User: The target is a DUF4280 domain-containing protein from Streptomyces: MVLLVTATAMIKCSMGTTPGVLSVPPGPVLCEGKPVATVQAVVPQLNISPFGMCRSPNNPVVIQATALANGVLTPMPCVPVTPAPWVPGSPTVLVAGLPALTKSSKCLCTWGGNIEISSPGQQSTQVAG
The starting nanobody, numbered sequentially along its chain, is: QVQLVESGGGLVQAGDSLRLACAASGITLSDYYVGWFRQAPGKEREYIARIMEGGGSTYYADSVKGRYTISRDNAKNTAYLQMNSLKPEDTANYYCAAWGLDDDYDSGYFYFYWGQGTQVTVSS

A model of the two together, with the target as the first chain:
Amino acid sequence: MVLLVTATAMIKCSMGTTPGVLSVPPGPVLCEGKPVATVQAVVPQLNISPFGMCRSPNNPVVIQATALANGVLTPMPCVPVTPAPWVPGSPTVLVAGLPALTKSSKCLCTWGGNIEISSPGQQSTQVAG
Amino acid sequence: QVQLVESGGGLVQAGDSLRLACAASGITLSDYYVGWFRQAPGKEREYIARIMEGGGSTYYADSVKGRYTISRDNAKNTAYLQMNSLKPEDTANYYCAAWGLDDDYDSGYFYFYWGQGTQVTVSS
């Protein structure tokens, strides 16, 4: 059993310098008065806020900047690229036909960052997942 | 001692193709990100392409996407850059580079191995 995830959840990226916030548009399913997220809450700027600066050696703008700085790591503003859904979602709870997002769900940024849920936005509801 | 040696540069006409090679010694390229940079006269060095071990994603700068193809032959410890549909604005010194797949992203430093460069000149 894992906690269900809502709007205002805190998220973090392994390559980012600051935590982000999960935003969820208004919807019919609420928990503690906040919309419940699904595995499709992966849209940059809409669902996933930037994580400050990116440090990834796979990120092209980081490599460009770091090469010009003679190898001194030069972080660049985070622009998440999140083409795949969060995995796993709840096997039993659906929101608008999509699996609900759980605290154990992970999302991968194309630039190699692992995005995780550090705070699920609510504490009252656990689901299978 | 680590060496990256580029070859295959030269003078060509617009529309021509060239294939650059980057032969490595002293390191095993499959343990590294391998990429190409170029520097035109009076410009900063531009990161243009990368390949990484595992056969996964490649990277191409917008200025070369669709015209350049990066590849690697691990048996020969060599990387290649196939450059097609060359334009005068592609005239530059082309550098091969390798950098680490290190797990420690908190070091504050990426060590780059650089080649000495090979000149590509594209006349109109």

Reply: All structures and binding effects here are computed, and only experiments could confirm them.

User: The first round tries Y109E in CDR3. Is it an improvement or a regression?

Reply: A predicted regression, so the starting design remains the incumbent. The binder's Tyr109 hydrogen-bonds to the backbone of target Asn70 and lies against Gly71 and Val72, whereas glutamate only grazes target Leu73. Nearby, the binder's Tyr105 and Gly108 lose their contacts too. A charged, flexible side chain probably covers this uncharged loop less well than a ring.

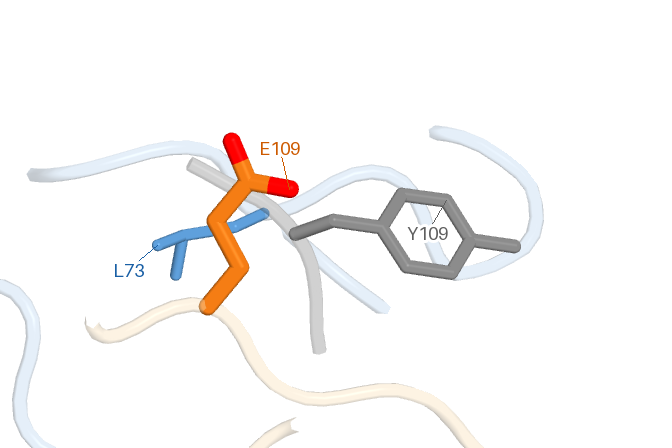
Y109E near target Leu73, with the old binder laid onto the new pose; close-ups show old side chains in gray, new ones in orange and target residues in blue. Throughout, dashed lines are the polar contacts of just the one model drawn; only those that persist from model to model count as bonds in the text.

User: What's the binding outcome of Y59K in CDR2 with F110L in CDR3?

Reply: A large predicted reduction. In the incumbent, Tyr59 rests on target Pro60, while Phe110 touches target Pro57, Ile63, Thr66 and Leu73 and forms a backbone hydrogen bond with Gly71. The variant has no reliable placement on the target. Removing two rings from largely nonpolar contacts may be the cause, but their effects can't be separated here.

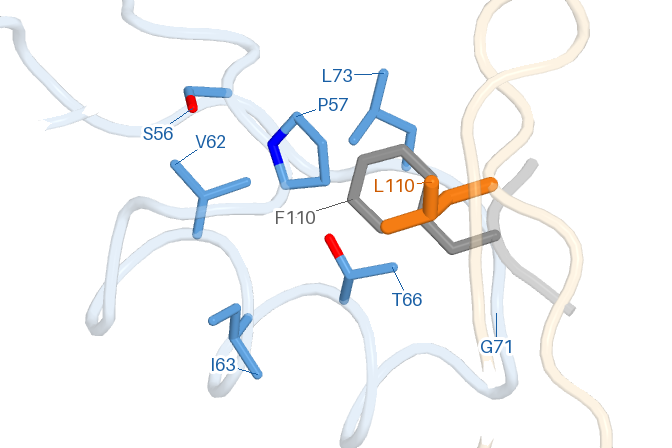
F110L among target residues including Pro57, Ile63, Thr66 and Leu73.

User: Does R50I in CDR2, together with G108S in CDR3, compromise binding?

Reply: Yes, severely, according to the prediction. The binder's Arg50 hydrogen-bonds to both the side chain and backbone of target Asn58, which an isoleucine side chain cannot do. Binder Gly108 makes a backbone hydrogen bond with target Leu73, which serine could in principle keep. That casts suspicion on R50I, though the variant's pose is too uncertain to show new contacts.

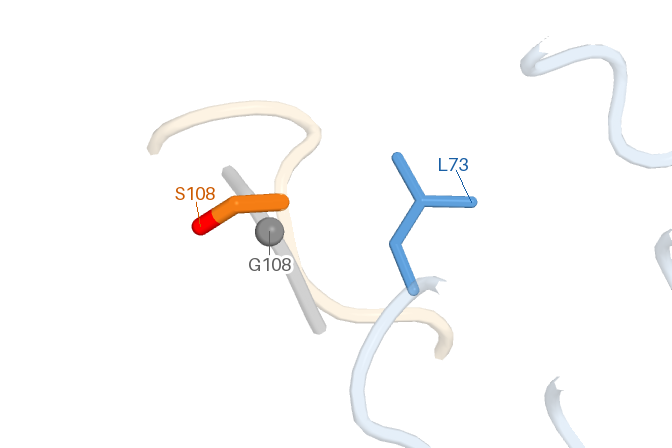
G108S beside target Leu73.

User: How does a variant with R50F, Y109L and F110K fare against the incumbent?

Reply: It is predicted to fare far worse, with no dependable pose. Phenylalanine cannot replace Arg50's hydrogen bonds to target Asn58, leucine lacks the hydroxyl that Tyr109 offers target Asn70, and lysine puts a charge where Phe110 meets a mostly nonpolar patch. Any of these could contribute.

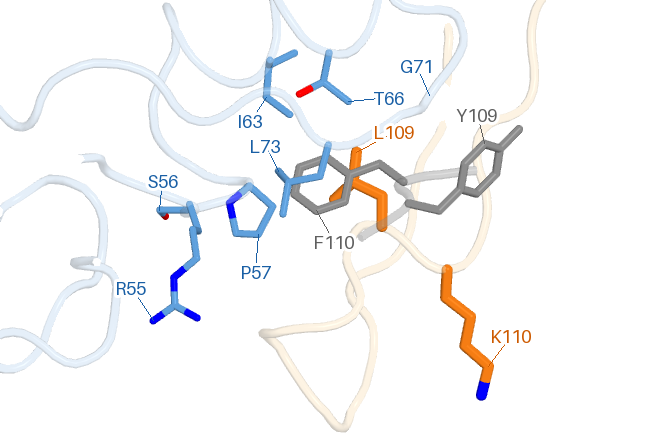
F110K and Y109L, laid onto the earlier pose, near target Pro57, Thr66, Gly71 and Leu73.

User: Rate Y59G with G108S as a modification to binding.

Reply: Beneficial, by the prediction, and this variant becomes the incumbent. Gly59 gives up the contact with target Pro60, while Ser108 keeps the backbone bond to target Leu73. The binder's Phe37 and Arg50 now reach target Ile63 as Phe110 leaves it, Arg50 lies closer against Asn58, and Tyr105 loses target Met15 and Pro57. This rearrangement may explain the gain, but neither change can be credited alone. Since Ser108 is tolerated here, R50I looks the likelier cause of the earlier loss.

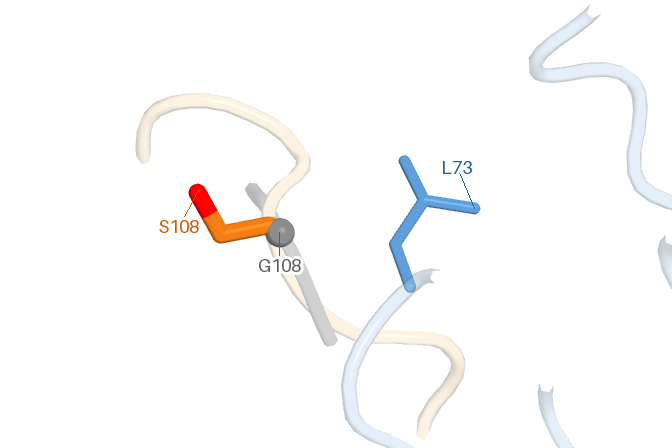
G108S with target Leu73.

User: Is Y33N in CDR1, combined with Y109S, an improvement or a regression?

Reply: A large regression in predicted binding. The binder's Tyr33 lies against target Pro57 and Asn58. Asn33 hydrogen-bonds to Asn58 instead, and binder Met52 gains contact there, but Arg50 loses its bond to that side chain. Ser109 only brushes target Gly71, Val72 and Leu73, where tyrosine covers the first two. One new hydrogen bond seems poor compensation for two rings and a displaced arginine bond.

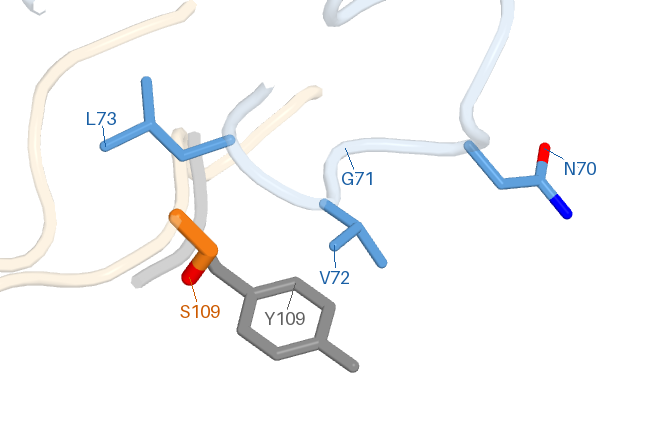
Y109S beside target Asn70, Gly71, Val72 and Leu73.

User: What's the binding outcome of F110L alone?

Reply: A predicted reduction. Leu110 keeps the contacts with target Pro57, Thr66 and Leu73 and the backbone bond to Gly71, but misses Val62, which Phe110 reaches in this incumbent. Binder Met52 picks up target Asn58, yet the variant still falls short. Leucine has suitable chemistry but probably fills the space less fully.

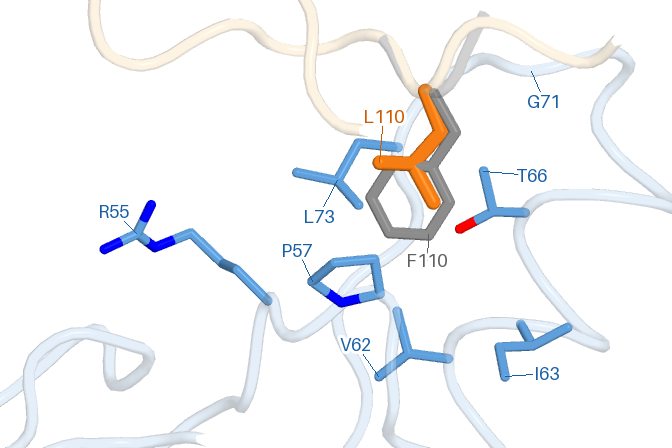
F110L among target residues including Pro57, Val62, Thr66 and Leu73.

User: Does S108N compromise binding?

Reply: No, it is predicted to roughly match the incumbent, which keeps Ser108. Asn108 makes the same backbone bond to target Leu73, and binder Tyr109 regains its bond to the backbone of target Asn70 without evident benefit. A contact made through the backbone plausibly accepts either small polar side chain.

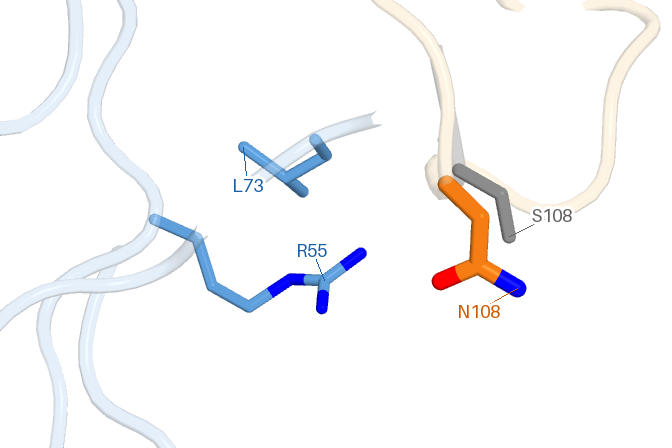
S108N near target Arg55 and Leu73.

User: How does F112W in CDR3 fare?

Reply: It fares better in the prediction and becomes the incumbent. Trp112 touches the same target residues as Phe112: Thr66 and Ala67 on the helix, and Gly71 in the following loop. Meanwhile, binder Ser108 loses its bond to target Leu73, and Phe110 loses target Val62. The contacts alone don't explain the gain, though the broader indole ring may cover these small residues more completely.

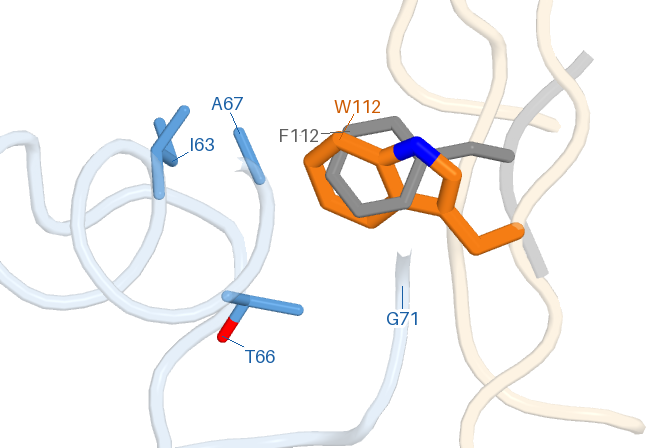
F112W against target Ile63, Thr66, Ala67 and Gly71.

User: Rate D31E and Y32D in CDR1, together with G59Y.

Reply: Most likely beneficial, going by the prediction, and all three are carried forward. Binder positions 31 and 32 have no lasting target contact before or after. The restored Tyr59 rests on target Pro60, a natural pairing of rings. Binder Trp112 gains target Ile63 as Arg50 loses it, and Phe110 leaves target Pro57. Both removing and restoring Tyr59 accompany predicted gains, each alongside other changes, so its own contribution is unresolved.

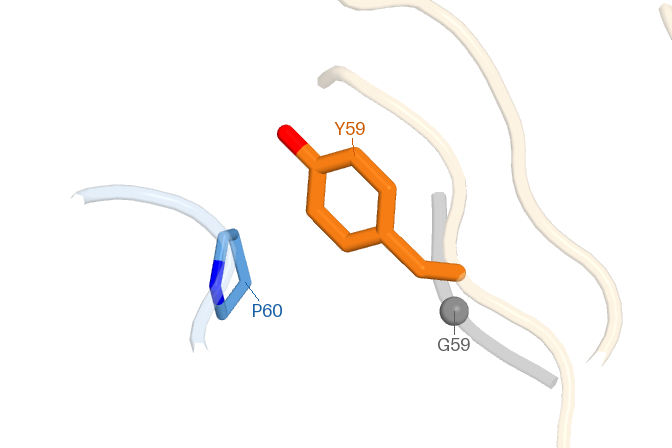
G59Y beside target Pro60.

User: Are G54S in CDR2 and D103G and S108P in CDR3, taken together, an improvement or a regression?

Reply: A steep predicted regression. None of these binder positions holds a steady target contact in the incumbent, yet the variant can't be placed with confidence. All three changes add or remove glycine or proline, so altered loop shape is a possible cause.

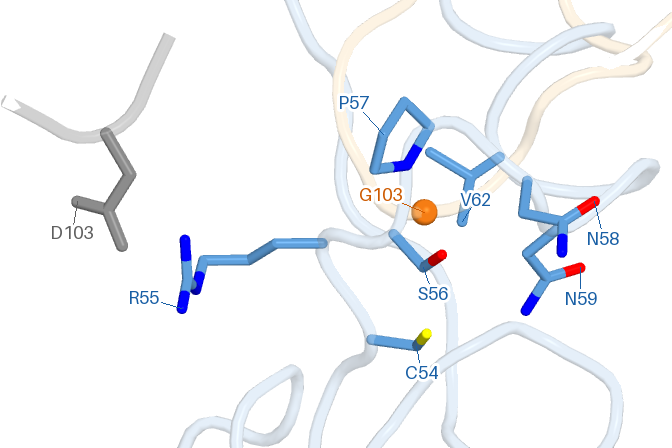
D103G, laid onto the earlier pose, near target residues including Arg55, Pro57 and Asn58.

User: What's the binding outcome of G56D in CDR2 with S107D and S108P?

Reply: A large reduction is predicted. These binder positions also lack stable target contacts, and no trustworthy pose emerges. The two added negative charges could matter, but proline at 108 is the feature shared with the previous round.

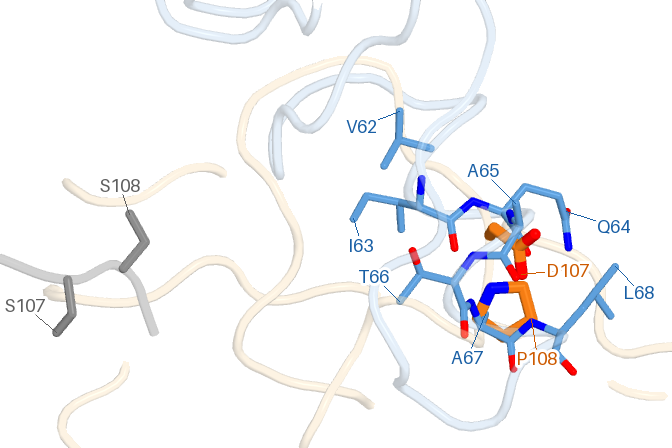
S108P and S107D, laid onto the earlier pose, with target Val62 through Leu68.

User: Does S108P by itself compromise binding?

Reply: Yes, heavily, in the prediction, and the pose is again uncertain. Binder Ser108 no longer has a steady target contact, so a lost interaction doesn't explain this. Proline restricts the backbone and lacks an amide hydrogen, unlike the glycine, serine and asparagine tolerated here. It may distort the stretch of CDR3 that presents Phe110 and Trp112 to the target.

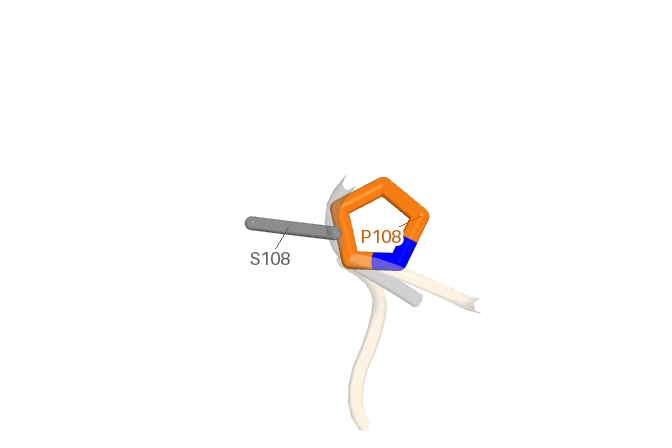
S108P laid onto the earlier pose, with no target residue close enough to draw.

User: How does D103G with S108P fare?

Reply: Far worse than the incumbent, as modelled. Neither original binder residue consistently touches the target, and the variant finds no convincing pose. Any flexibility that Gly103 adds fails to offset the proline, and its own effect stays unknown.

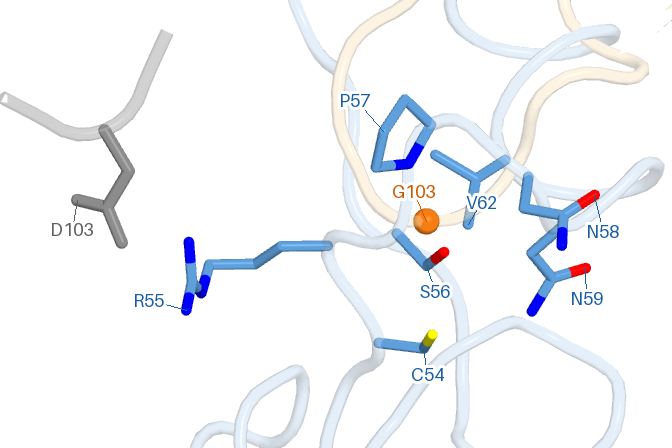
D103G on the earlier pose, near target residues including Arg55, Pro57 and Asn58.

User: Rate F110G as a modification to binding.

Reply: Very harmful, according to the prediction. The incumbent's Phe110 sits against target Thr66 and Leu73, while glycine keeps no steady contact, and binder Trp112 also loses target Ile63. The ring seems both to fill space and to support its neighbour. Leucine's milder predicted loss fits a need for nonpolar bulk here.

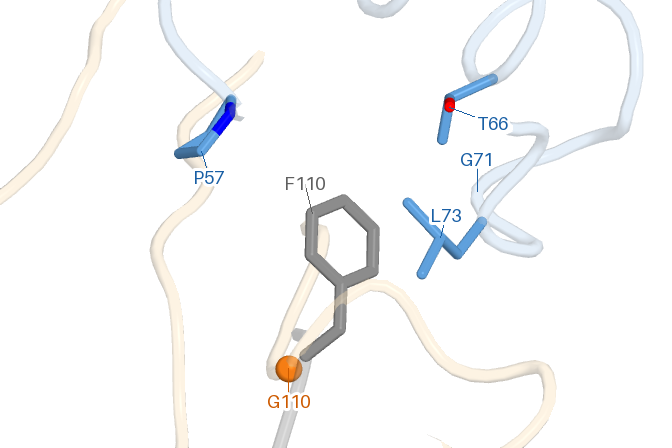
F110G near target Pro57, Thr66, Gly71 and Leu73.

User: Is S30G in CDR1 with S108P an improvement or a regression?

Reply: A large predicted regression, without a reliable pose. Neither binder serine makes a persistent target contact in the incumbent. The proline alone is enough for such a loss, so this says little about S30G.

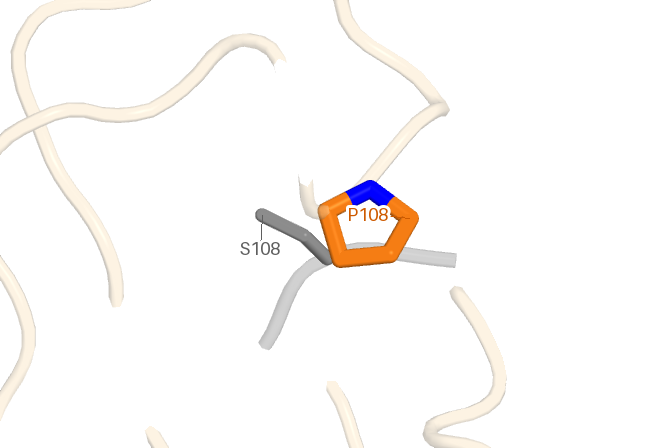
S108P, with no target residue near enough to draw.

User: Which design comes out best, and what does this target want from a binder?

Reply: The best carries D31E, Y32D, G108S and F112W, with Tyr59 back as it starts. Its predicted binding is far better than the starting design's, and its modelled interface is moderately confident. Its sequence is: QVQLVESGGGLVQAGDSLRLACAASGITLSEDYVGWFRQAPGKEREYIARIMEGGGSTYYADSVKGRYTISRDNAKNTAYLQMNSLKPEDTANYYCAAWGLDDDYDSSYFYWYWGQGTQVTVSS

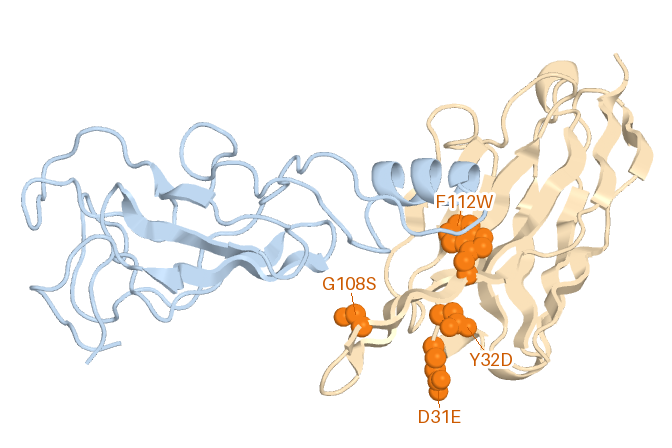
The whole final complex, with the target pale blue, the binder pale orange and side chains that differ from the start as orange spheres.

The predictions favor broad aromatic cover of the target's helical surface and adjoining loops. Tryptophan is preferred over phenylalanine at binder position 112, across target Ile63, Thr66, Ala67 and Gly71. Phenylalanine beats leucine and glycine at 110, against target Thr66 and Leu73. Tyrosine beats glutamate at 109, although it has no steady contact in the final model.

Around target Pro57 and Asn58, the predictions favor keeping the binder's Arg50 as a hydrogen-bond donor and Tyr33 as a ring, though both are only replaced alongside other changes. Binder Tyr59 covers target Pro60 but appears dispensable.

The remaining contacts are never varied. The binder's framework residues Phe37, Glu44, Arg45, Tyr47 and Trp114 line the target from Pro60 to Asn70, including backbone hydrogen bonds to Gln64. In CDR3, Trp99 meets target Pro57 and Ile63, and Leu101 meets target Met15 and Pro57.

Binder position 108 accepts glycine, serine or asparagine. The predictions argue against proline there, against shrinking or charging the rings at 109 and 110, and, less firmly, against nonpolar replacements for Arg50.